# Minibinder design against a Pedobacter DUF922 domain-containing protein

Target sequence: MKSILLTLIVAFTFCFTSAQERPILDWNFFKNDRPANGKYQAFTWTILSYKYNFIKSNQEQMNMRFVVSSKADTAQSYFESARRLKNDTLLLKHEQGHADIVYIYAVRLKEIFQQTPFYKRNYKTEIDAIFNVLFANMRAEQARYDLETNHSKNRVEQRKWNEYFEKTIRDFAVTK

Starting 80-residue binder: QGPAITAVTPKKGDDDDDSLEDKLDEALNLFKAKIKEILLLYKAGDLTLEEAIEFIKNAIKQYIEAVIEAIIEDIEKNGN

The binder's N-terminal strand pairs with the target strand around T46 to Y50, beside target helices bearing H98, F131 and F135. Two binder helices cover the target's F43, W45 and the loop from D73 to Y78.

Structures and outcomes alike are computed, not measured, with each effect drawn from comparing predicted interfaces. Each design modifies the template, meaning the best design so far.

## K12D

Binder loop residue K12 has no steady target contact. With K12D, predicted binding improves, and this becomes the template. D12 lies near the target's K124, so removing charge repulsion may help. The binder strand also appears to slide by one residue, bringing A4 against the target's F43 and W45.

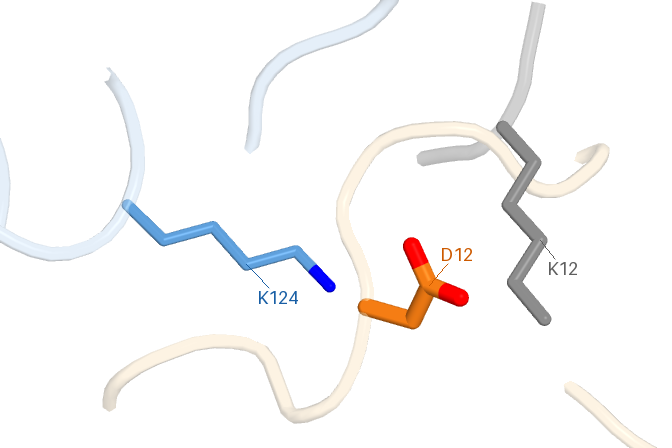
K12D near target K124, with the old side chain gray, the new one orange and target residues blue. Dashes in these pictures mark polar contacts in a single prediction; the text counts only contacts that most of the models share.

## D14T

In the same loop, D14 rests against the target's F54. D14T is expected to leave binding about as is. The backbone of T14 hydrogen-bonds to the target's N53, apparently an even trade.

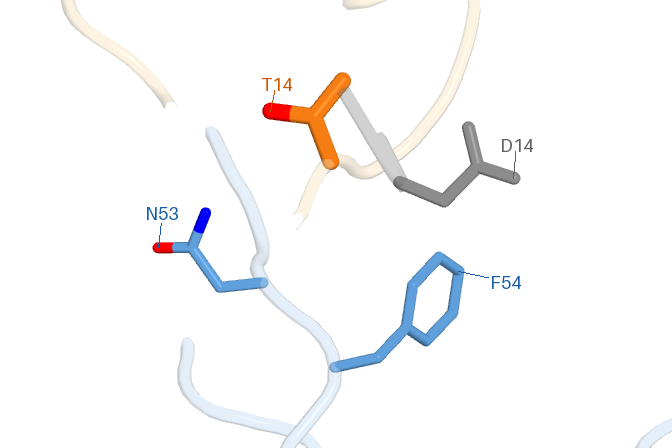
D14T with target N53 and F54.

## T48S

T48, between the binder's helices, grazes the target's N37. The predicted effect of T48S, judged against the template, is neutral. Serine hydrogen-bonds to the N37 backbone, and threonine's methyl seems dispensable.

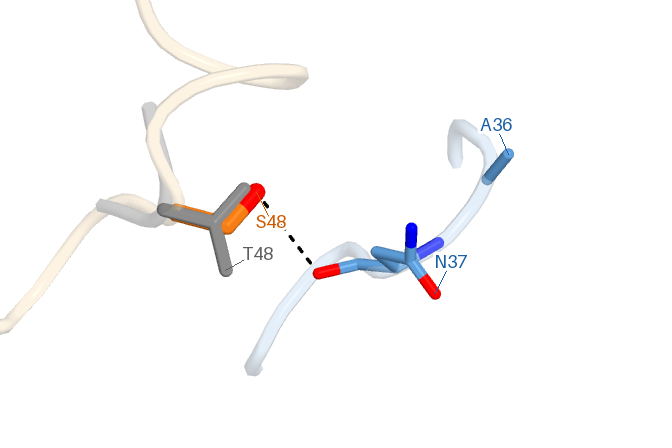
T48S with target A36 and N37.

## Q62R

On the binder's second helix, Q62 hydrogen-bonds to the target's D73 and contacts A75. With Q62R in place, modelled binding stays level. Arginine forms a salt bridge with D73, but lost hydrogen bonds from binder F55 and N58 to target Q76 may offset it.

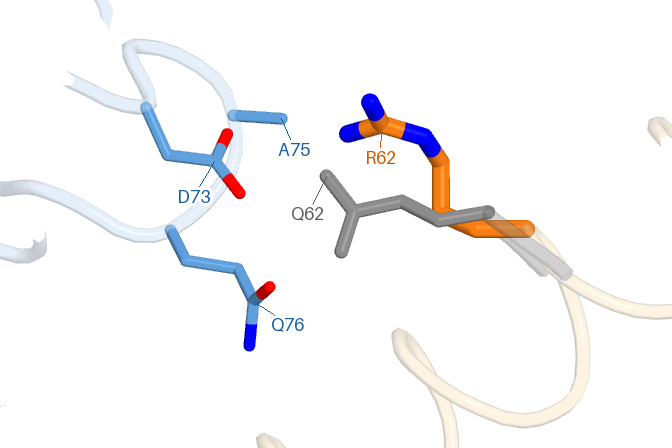
Q62R with target D73, A75 and Q76.

## Q1R

The binder's Q1 lies against the target's L91 and H94, with a backbone hydrogen bond to H98. As far as predicted binding goes, Q1R is neutral. R1 reaches the target's Y40 and F43 and pairs with D146, while binder I5 loses target V102, perhaps cancelling the gain.

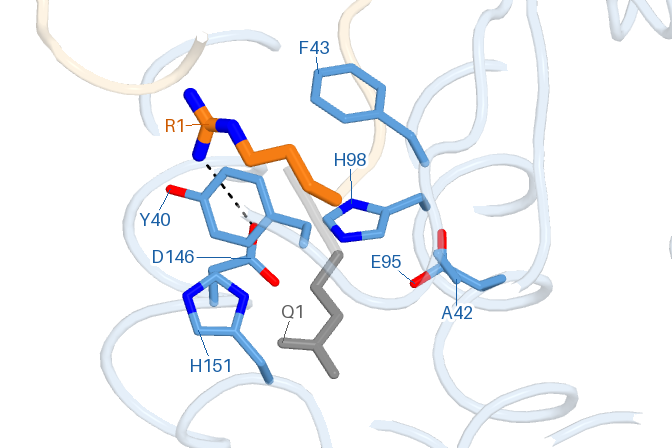
Q1R with target Y40, F43, E95 and D146.

## A4F, T6R and E26R

Binder A4 and T6 pair with the target strand, their side chains against F43 and W45, and I47, respectively. On the first helix, E26 forms a salt bridge with the target's K51. With all three changes, predicted binding weakens. F4 and R6 lose the strand pairing, and R26 puts positive charge beside K51. Any of these could contribute.

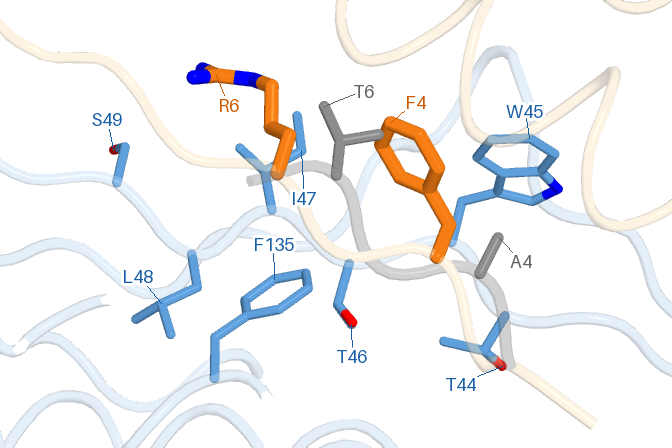
A4F and T6R with the target strand from T44 to S49.

## A4F

Binder A4, whose backbone bonds to the target's T44 and T46, now changes alone. A4F is expected to weaken binding. F4 ends up against the target's Q142, without those bonds. The ring probably cannot fit where alanine's methyl sits, which could also account for the previous result.

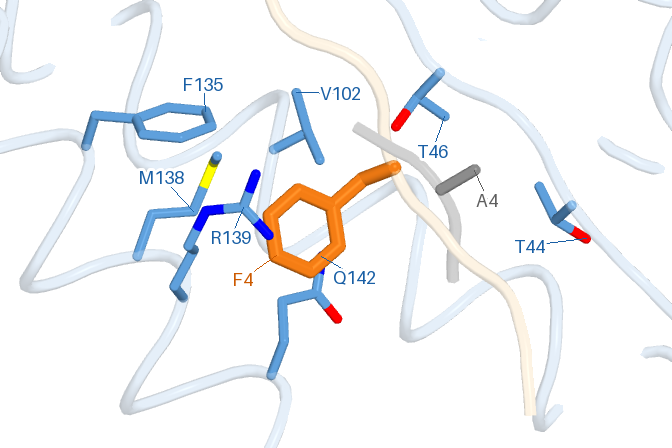
A4F with target T44, T46 and Q142.

## A7W

Binder strand residue A7 nestles against the target's F131 and F135. The computed effect of A7W on binding is a reduction. The pose shifts, and W7 only brushes the target's T46, L48 and F135. Despite its aromatic neighbours, this spot seems too shallow for tryptophan.

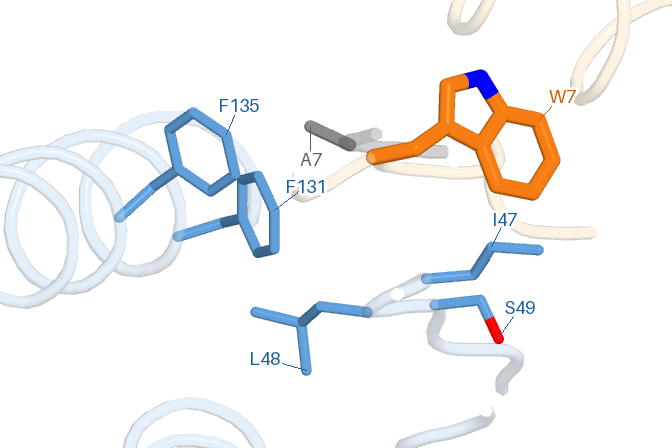
A7W with target L48, F131 and F135.

## A4L, E37K and D46N

Binder A4 sits in the paired strand. First-helix E37 contacts the target's W45 and pairs with R139, while loop residue D46 engages the target's K39 and Y40. With these changes in place, predicted binding falls sharply. The complex cannot be modelled reliably. Crowding at position 4 and the removal of salt-bridging acids are plausible causes, but cannot be separated.

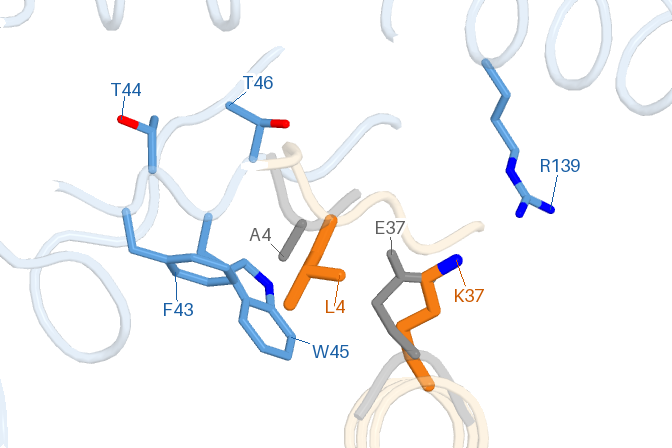
A4L and E37K with target F43, W45 and R139.

## Q1E, A4Y and T6K

Binder Q1 contacts the target's L91 and H94, while A4 and T6 hold the strand pairing. As far as modelled binding goes, this combination is detrimental. E1 approaches the like-charged target D146, and Y4 and K6 keep only glancing contacts. The lost pairing resembles A4F, though no change is isolated here.

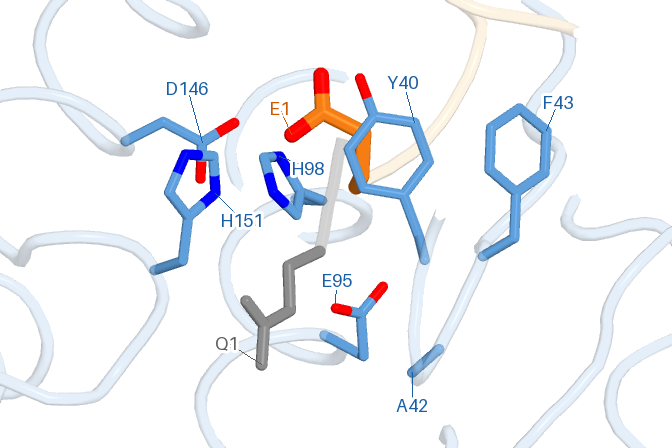
Q1E with target Y40, F43 and D146.

## L40R

L40, on the binder's first helix, lightly contacts the target's R139. With L40R, predicted binding improves, giving a new template. R40 lies against R139 despite their shared charge. Arginines can stack, but the contacts do not clearly explain the gain.

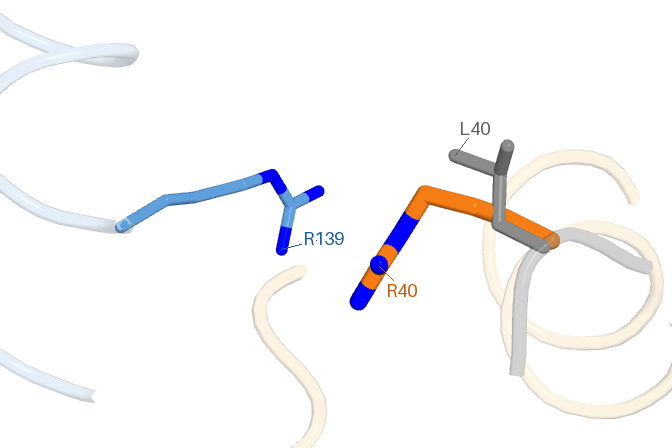
L40R with target R139.

## A59M

A59, on the binder's second helix, just reaches the target's Q76. A59M is expected to weaken binding greatly. Methionine contacts the target's W45 and Q76, but the binder strand loses contacts with V102, Y50 and F131. The longer side chain may wedge the partners apart.

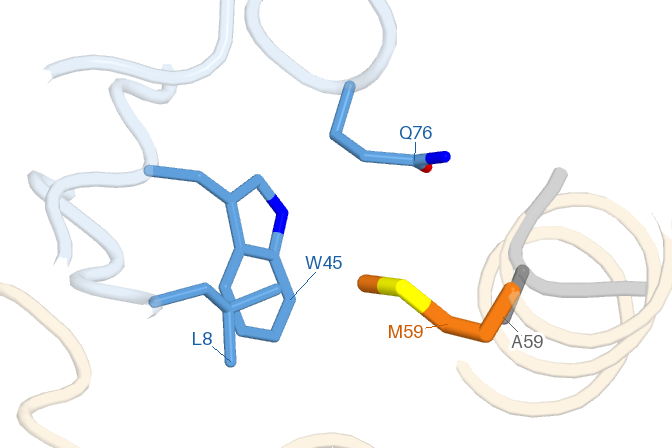
A59M with target L8, W45 and Q76.

## A59S

The template still has A59 beside the target's Q76. The predicted effect of A59S is neutral. Serine hydrogen-bonds to Q76, while the backbone of binder F55 stops doing so. Together with A59M, this suggests that size matters here more than polarity.

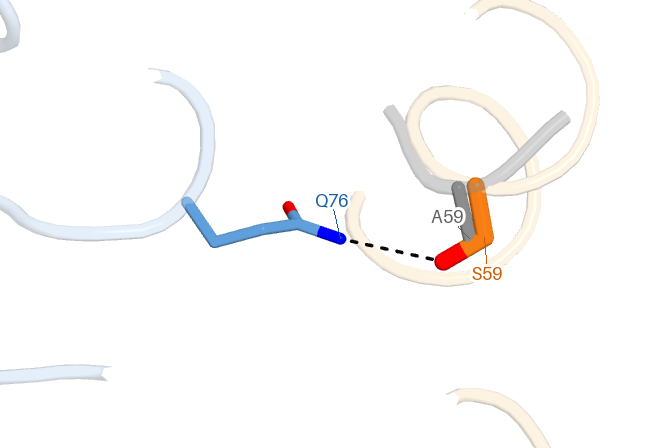
A59S with target Q76.

## E54S

Second-helix E54 of the binder makes no lasting target contact. With E54S in place, computed binding stays level. Serine makes none either, consistent with a position outside the interface.

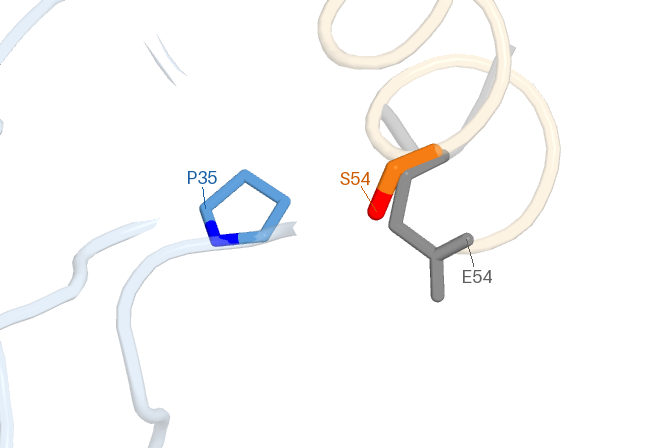
E54S with target P35.

## D12W

In this template, binder D12 skims the target's Y52. As far as predicted binding goes, D12W is detrimental. W12 contacts the target's F54 and K124, but binder V8 and T9 lose their hold on Y50. The ring may pull the strand's end away, and it also removes a charge suited to K124.

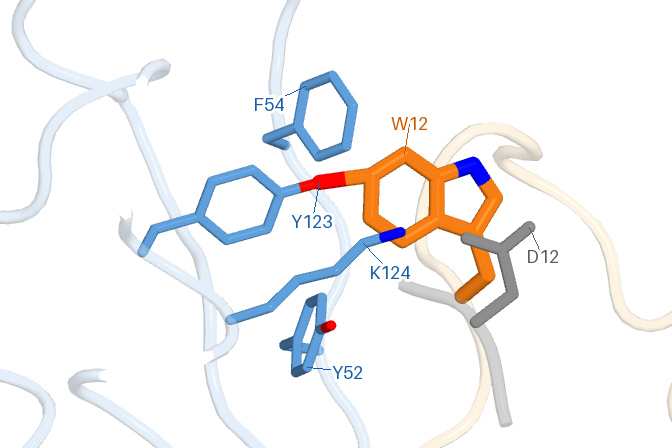
D12W with target Y52, F54 and K124.

## P3V, I5V and K34Q

Binder P3 contacts the target's H98 and Q142, and I5 contacts V102, F135, M138 and Q142. First-helix K34 forms a salt bridge with the target's D73. With these changes, predicted binding improves, and all three enter the template. The valines keep most of those contacts, Q34 hydrogen-bonds to D73, and binder Q1 gains bonds to target Q41. Valine suits a strand better than proline, but no single change can be credited.

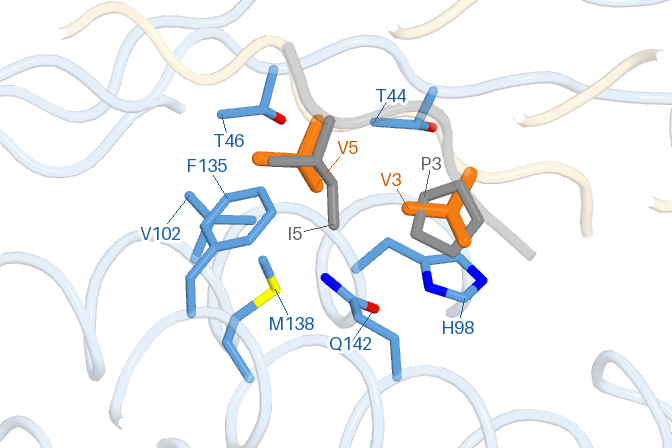
I5V and P3V with target H98, V102, F135, M138 and Q142.

## G2I

Binder G2 makes backbone hydrogen bonds with the target's A42 and T44. G2I is expected to leave binding roughly unchanged. Isoleucine adds contact with the target's Y40 and F43 but loses the A42 bond, which may balance out.

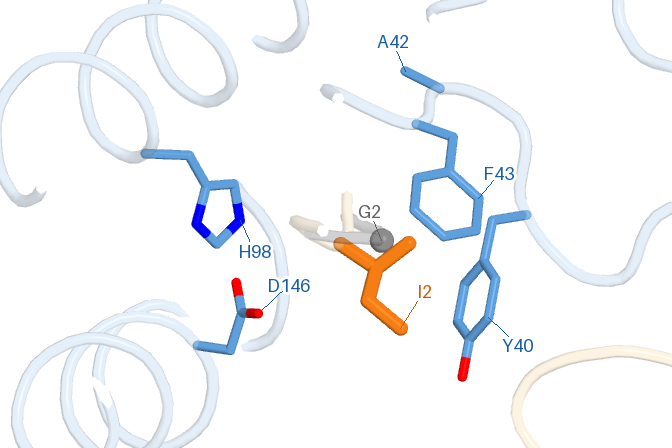
G2I with target Y40, A42 and F43.

## Q1S, A4H and T9I

Binder Q1 now hydrogen-bonds to the target's Q41, A42 and E95. A4 pairs with T44 and T46, and loop residue T9 contacts the target's Y50 and F131. The predicted effect of these changes is a large reduction in binding. S1 makes only faint contacts, H4 moves to the target's Q142, and I9 loses F131. The displacement echoes A4F, though all three may contribute.

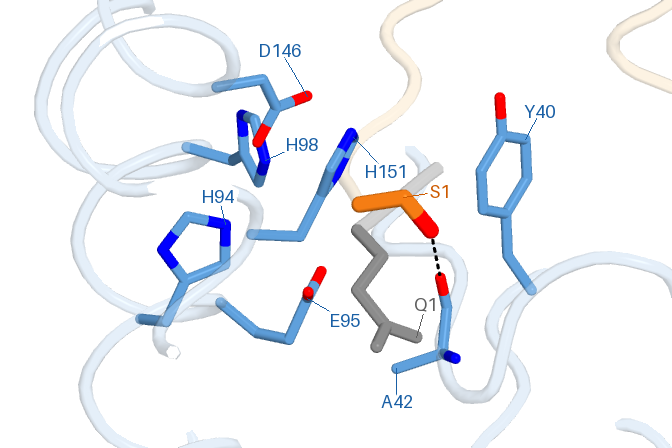
Q1S with target Y40, A42, E95 and H151.

## The resulting binder

The best design carries P3V, I5V, K12D, K34Q and L40R. It is predicted to bind far better than the start, with a confidently modelled interface.

Final sequence: QGVAVTAVTPKDGDDDDDSLEDKLDEALNLFKAQIKEILRLYKAGDLTLEEAIEFIKNAIKQYIEAVIEAIIEDIEKNGN

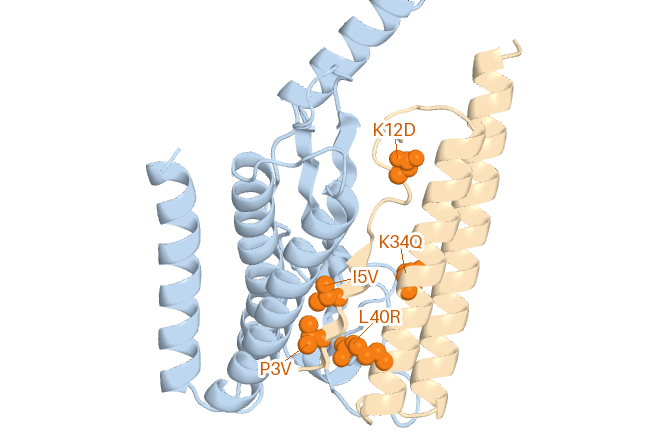
The final complex, with the target pale blue, the binder pale orange and side chains that differ from the start as orange spheres.

## What this target wants

The predictions favor a closely paired strand, with binder positions 2, 4, 6 and 8 bonding to the target backbone from A42 to Y50. They favor alanine at 4 and 7: tryptophan at 7 does worse, as does every design with a larger residue at 4. Valines at 3 and 5 suit the target's helical face around H98, V102 and F135.

On the binder's helical side, the best model covers the target's I47, W45 and F43 with hydrophobic L30, I38, L41, L47 and F55. Binder E26 and E37 pair with target K51 and R139, while Q34 and Q62 bond to D73. Most of these positions are not varied alone, so their roles rest on modelled contacts.

The predictions also favor aspartate over lysine or tryptophan at binder position 12, arginine over leucine at 40, and a small residue at 59. Positions 2, 14, 48, 54 and 62 tolerate the changes tried, as does position 1 with arginine. Above all, they argue against bulk that gains a local contact at the cost of strand pairing.